# Reading a Nanobody's Interface with Thioredoxin

The target is thioredoxin from Bacilli: MVKEITDATFEQETSEGLVLTDFWATWCGPCRMVAPVLEEIQEERGEALKIVKMDVDENPETPGSFGVMSIPTLLIKKDGEVVETIIGYRPKEELDEVINKYV

The starting binder is a nanobody: QVQLVESGGGLVQAGGSLRLSCAASGRTDSINFMGWFRRAPGKEREFVATILWSDGITFYTDSVKGRFTISRDHAKNTVSLQMNSLRPEDTAVYYCAALEAFIGYRYVSFYNYWGQGTRVTVSA

Structure prediction before any mutation:
Amino acid sequence: MVKEITDATFEQETSEGLVLTDFWATWCGPCRMVAPVLEEIQEERGEALKIVKMDVDENPETPGSFGVMSIPTLLIKKDGEVVETIIGYRPKEELDEVINKYV
Amino acid sequence: QVQLVESGGGLVQAGGSLRLSCAASGRTDSINFMGWFRRAPGKEREFVATILWSDGITFYTDSVKGRFTISRDHAKNTVSLQMNSLRPEDTAVYYCAALEAFIGYRYVSFYNYWGQGTRVTVSA
């Protein structure tokens, strides 16, 4: 299951290991399309990848601090450092290709 | 650059109606939300209503739901705020605002462009 996080918990949840953050909102159609893809990836990758999600309507500070201007945006951090920013919907195969660069 | 020009403010008695209008000009193709904030005397600017330009999805602060209606005229690059059942608490300067991002539509600090404001006074 992709864990929901907040502005208050973002640093704690994303500071170690390989972490993908899904910035989303309930009114965003493409966000709803990528969500099941991320659940599948999380199940397949287990502990090698941690996937979290953040509702940007309730948590504007974090996406703002990273200059996120559109959703969905997927932010990949490795040991606390941003290594990828993926904007818009992507099929699973493309997301897997990007993730594999860092595993 | 985007320029925003509001109109339609004035004095009205409680229970009455006003319609605000905001015309946008300049490079408006980058705008994703257009809407309204207000500043009551002695208070900070607060979110009132906004509309997602592409889809027409509307968002309102709780205190105005059912009384205020935001609408857009895509051809004229205008947004309007129909304010019905006005209360003294609605007294404020109303600002048109435009947002380039898809995040932060209810937060003042995210909006890129602002009008000069139009005063609405609702007397008891």

Numbering is sequential along each chain and follows no antibody scheme. All the structures and binding effects here come from computation rather than measurement.

The site combines target loops, including W27, V56 to E58 and V68 to I71, with a helical stretch around P60 and P63. At the start, binder F33 in CDR1 and L52 and F59 in CDR2 gather around target W27, while CDR3 covers the rest. Each design is compared with the parent sequence, the best one so far.

## 1. I103L and R106G

Is the I103L, R106G version a better binder than the parent sequence? No, it is predicted to be poorer. In the parent, binder I103 rests against target V56 and P63, while binder R106 touches target D57 and forms a salt bridge with E58. Glycine cannot keep that bridge, but the design has no reliable pose, and either mutation could be responsible.

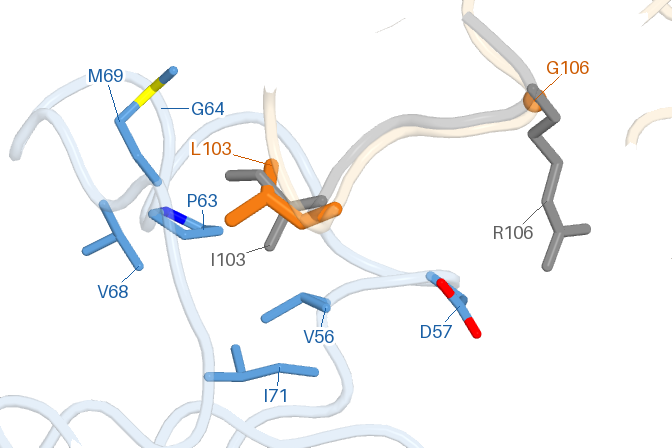
I103L and R106G near target V56, D57 and P63, with old side chains gray, new ones orange and target residues blue. Each close-up shows one of several predicted models, with close polar atoms joined by dashes; the text counts only contacts that most of the models share.

## 2. F33Y and R106G

Is F33Y with R106G an upgrade? No, a predicted downgrade. The binder ring beside target W27 gains a hydroxyl, and the arginine that pairs with target E58 disappears again. That shared loss is suggestive, but the pose is uncertain and R106G is not isolated.

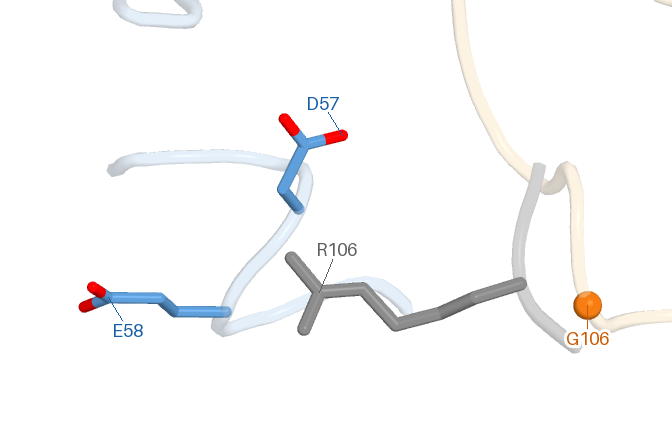
R106G beside target D57 and E58.

## 3. F102G

Is binding preserved with F102G? No, it is predicted to fall. Binder F102 lies against target W27 and S70, and its backbone hydrogen-bonds to that of target M69. No dependable pose emerges for glycine, which plausibly sacrifices packing and loosens CDR3.

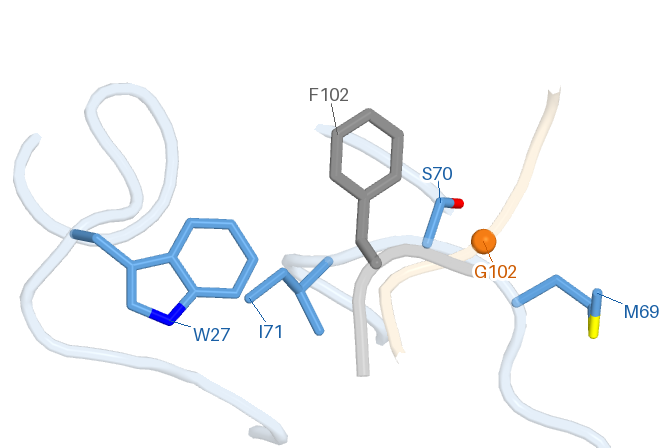
F102G with target W27, M69 and S70.

## 4. A101S

Does A101S make a better binder? Yes, it is predicted to be far better, and becomes the parent sequence. Serine keeps alanine's contact with target M69 and adds a hydrogen bond to its backbone. Binder I103 also gains contact with target P60 and M69, suggesting that the hydroxyl helps seat CDR3.

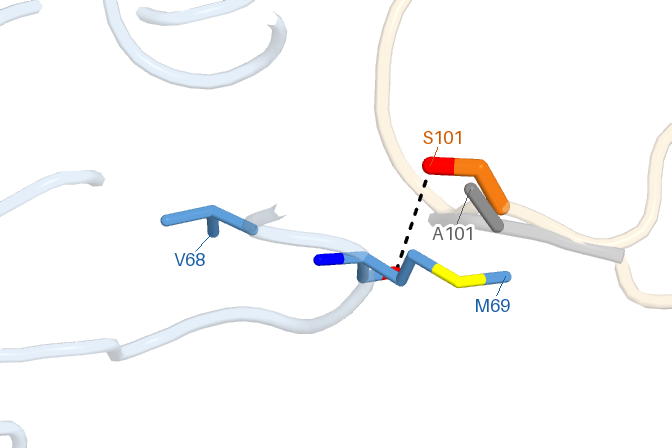
A101S beside target V68 and M69.

## 5. F102E

Is F102E an upgrade? Yes, a predicted upgrade, and it is carried forward. Glutamate retains the contacts with target W27 and S70 and the backbone bond to M69, although binder positions 102 and 103 stop packing against that methionine. It also touches target I71 and hydrogen-bonds to its backbone, which probably explains the gain: a carboxylate can accept a bond from an exposed amide.

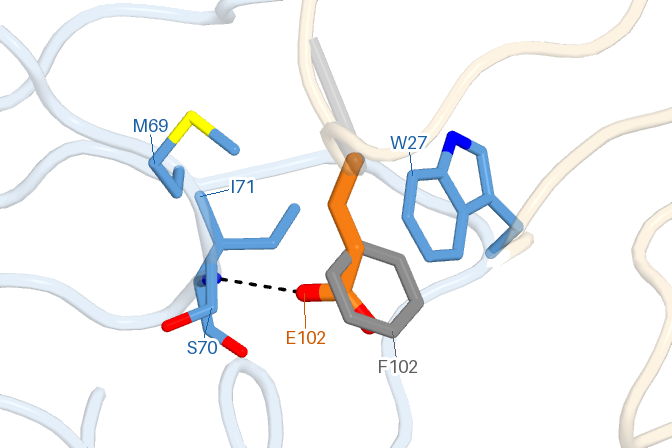
F102E among target W27, M69, S70 and I71.

## 6. S101V and I103F

Is binding preserved with S101V and I103F? No, predicted binding drops sharply. Valine still touches target M69 but loses serine's hydrogen bond. Phenylalanine adds target G64 to isoleucine's contacts, while binder E102 and R106 lose packing against target W27 and D57, respectively. Extra bulk may displace the loop, though the two effects cannot be separated.

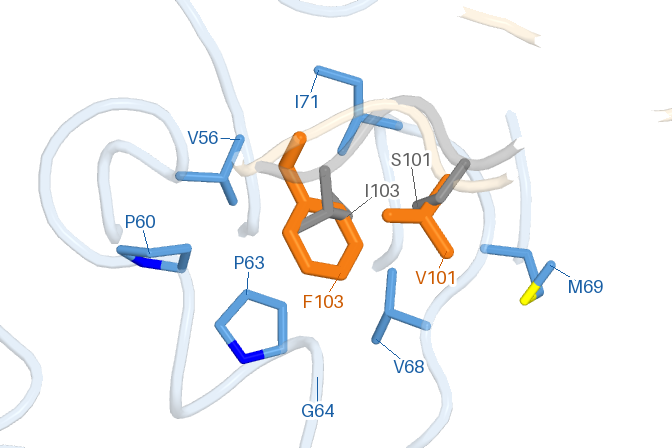
S101V and I103F near target P63, G64 and M69.

## 7. L52W and F110W

Is the L52W, F110W version a better binder? No, it is predicted to be much poorer. Binder position 52 still meets target W27, but the ring at 110 moves from target P60 to G64. Despite some gains nearby, binder E102 loses packing with target W27 and I71, and binder I103 with target P60. Perhaps one or both tryptophans are too large.

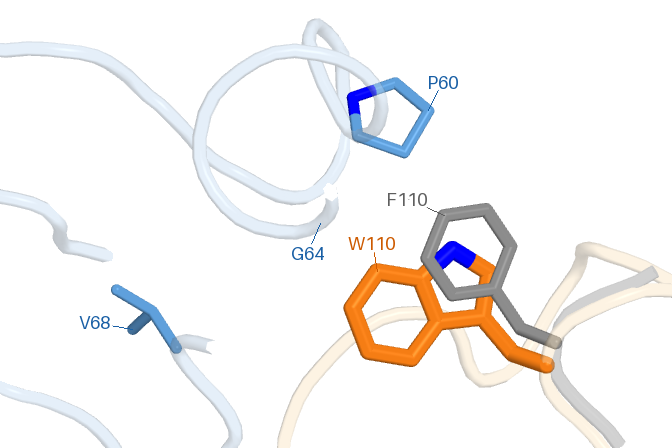
F110W with target P60, G64 and V68.

## 8. S109K

Is S109K an upgrade? No, more of a predicted sidegrade, so the parent sequence stands. Binder S109 has no persistent target contact, whereas lysine forms a salt bridge with target E61. The costs of shedding water and restraining a flexible side chain may cancel the attraction.

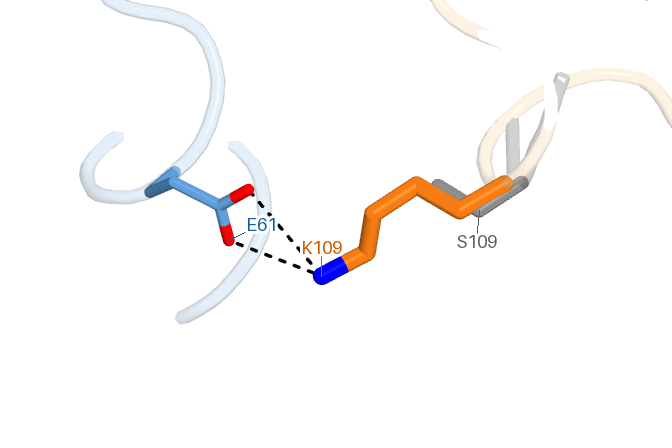
S109K beside target E61.

## 9. N32E and Y105R

Is binding preserved with N32E and Y105R? Preserved and improved, by prediction, and both join the parent sequence. Arginine keeps tyrosine's packing against target D57 and adds a salt bridge. Binder Y107 gains a hydrogen bond to that aspartate's backbone, and binder I103 regains target M69. Binder position 32 makes no lasting contact either way, so arginine is the likelier contributor, though this is unproven.

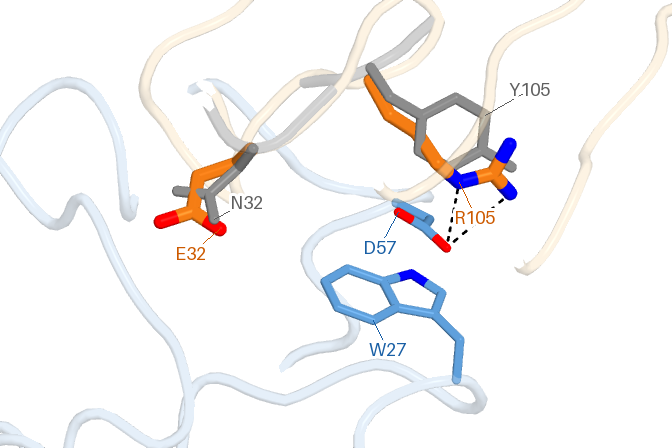
N32E and Y105R with target W27 and D57.

## 10. R105N and F110L

Do R105N and F110L make a better binder? No, a far poorer one is predicted. Asparagine replaces the salt bridge to target D57 with a hydrogen bond, and leucine only grazes target P60, where phenylalanine sits snugly. Binder Y107 also loses its bond to target D57. Either mutation could matter, and a new contact between binder I57 and target W27 apparently cannot compensate.

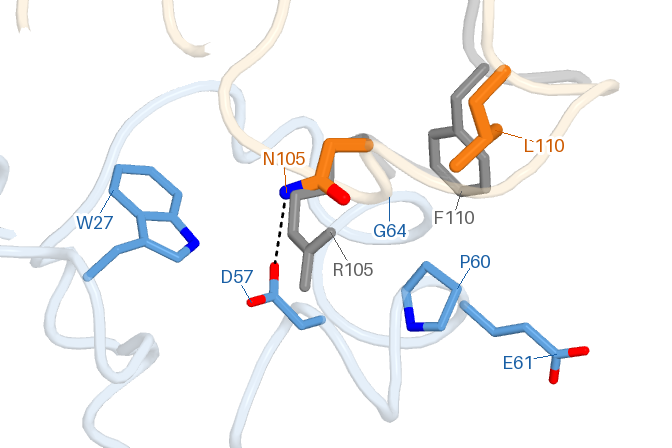
R105N and F110L near target D57 and P60.

## 11. S101A and E102F

Is S101A with E102F an upgrade? No, a computed downgrade. Restoring these starting residues keeps their packing partners but removes the side-chain hydrogen bonds to the target backbone at M69 and I71. This suggests that the target loop rewards polar partners as well as close contact.

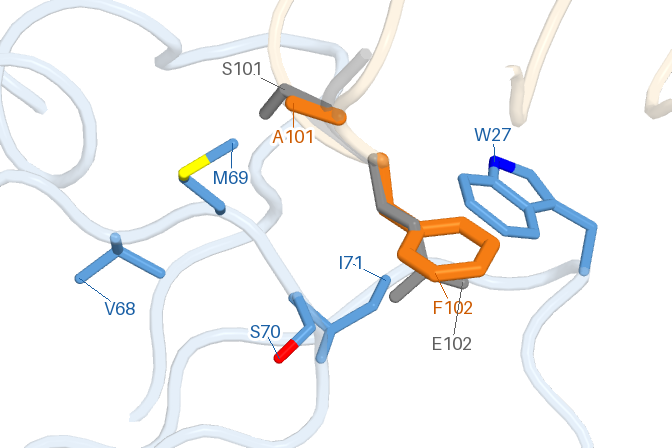
S101A and E102F beside target W27, M69 and I71.

## 12. F110I

Is binding preserved with F110I? No, it is predicted to be greatly reduced. The pose shifts, and binder position 110 leaves target P60 and merely brushes W27. Since this mutation comes alone, we can infer that hydrophobicity is insufficient here: a flat phenyl ring probably fits the proline better than a branched chain does.

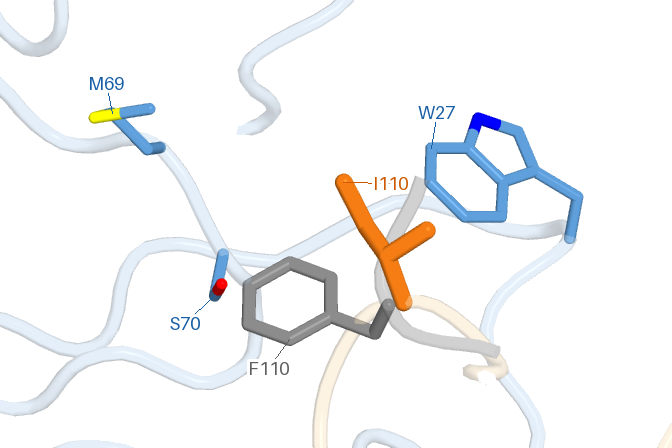
F110I near target W27, M69 and S70, with the old binder laid onto the new pose.

## 13. I103Y and F110G

Is the I103Y, F110G version a better binder? No, it is expected to be much poorer. Binder I103 nestles among target V56, P60, P63, V68 and M69, and binder F110 also covers that P60. Tyrosine may crowd this nonpolar patch while glycine uncovers it, but there is no trustworthy pose to check.

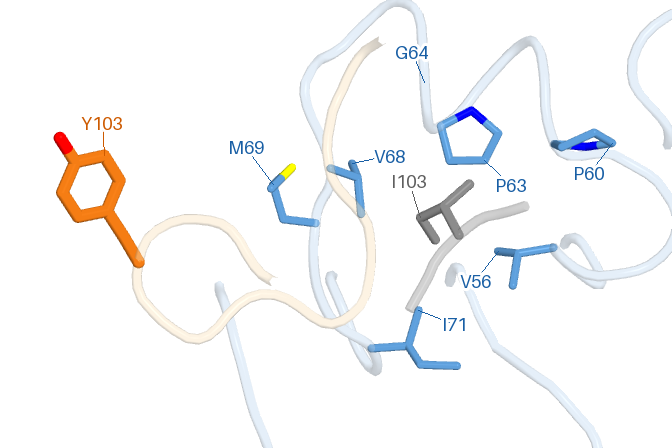
I103Y near target V56, P60 and P63, with the variant laid onto the parent's pose.

## 14. S101R

Is S101R an upgrade? No, it is modelled as a sidegrade, and serine stays. Arginine lies against target M69 without the hydrogen bond, and binder I103 loses contact with that methionine. The contacts do not explain the tie, but serine's bond is evidently not the only workable option.

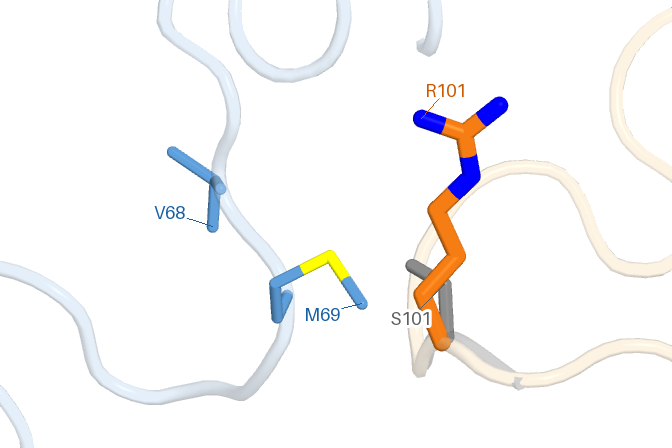
S101R beside target V68 and M69.

## 15. F33L

Is binding preserved with F33L? No, the prediction is weaker binding. Leucine fails to maintain phenylalanine's contact with target W27, and binder E102 loses its packing against target I71. The aromatic ring probably supplies reach and surface that leucine lacks.

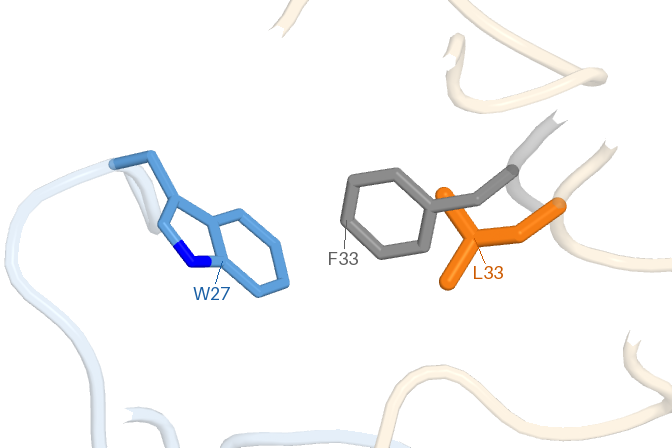
F33L beside target W27.

## 16. E102F and I103S

Do E102F and I103S make a better binder? No, the design is computed to be far poorer. Phenylalanine cannot reproduce glutamate's hydrogen bond to target I71, and small, polar serine seems ill suited to the patch around target V56 and P63. With the pose unresolved, both explanations remain inferences.

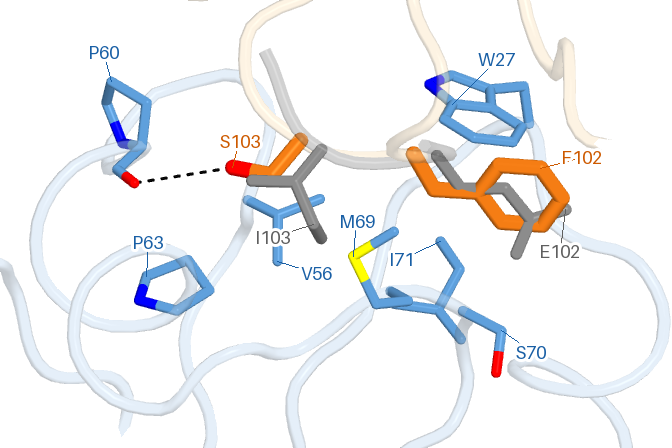
E102F and I103S with target W27, V56, P63 and I71.

## 17. S101G and F110Y

Is S101G with F110Y an upgrade? No, a predicted downgrade. Tyrosine keeps the ring against target P60 and adds a hydrogen bond to its backbone. Glycine loses serine's bond and most of its contact with target M69, which binder I103 also releases. Those losses may dominate, although tyrosine's own effect is unknown.

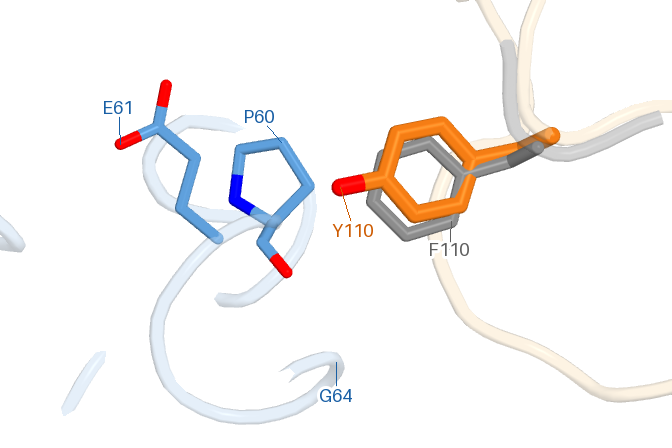
F110Y beside target P60, E61 and G64.

## What the target wants

The best design carries N32E, A101S, F102E and Y105R: QVQLVESGGGLVQAGGSLRLSCAASGRTDSIEFMGWFRRAPGKEREFVATILWSDGITFYTDSVKGRFTISRDHAKNTVSLQMNSLRPEDTAVYYCAALESEIGRRYVSFYNYWGQGTRVTVSA

It is predicted to bind far better than the start, with a confidently modelled interface.

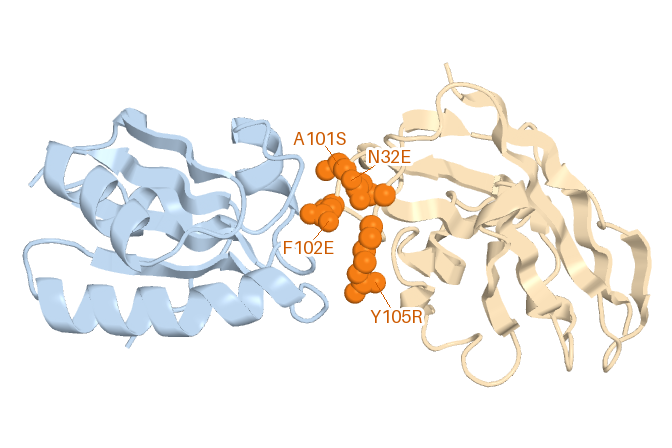
The final complex, with the target pale blue, the binder pale orange and side chains that differ from the start as orange spheres.

The predictions favor a nonpolar core with well-placed polar partners. Binder F33, L52 and F59 surround target W27, with phenylalanine preferred over leucine at 33. Binder I103 fills the patch around target V56 and P63, while binder Y107 and F110 cover target P60.

Alongside this core, binder S101 and E102 hydrogen-bond to the target backbone at M69 and I71, although arginine is tolerated at 101. Binder R105 and R106 supply positive charge opposite target D57 and E58, whereas an added salt bridge to target E61 brings no clear predicted benefit.

In the binder, the predictions argue directly against glycine at 102 and isoleucine at 110. More tentatively, because the mutations come in pairs, they discourage replacing I103, removing either arginine at 105 or 106, or putting tryptophan at 52 and 110.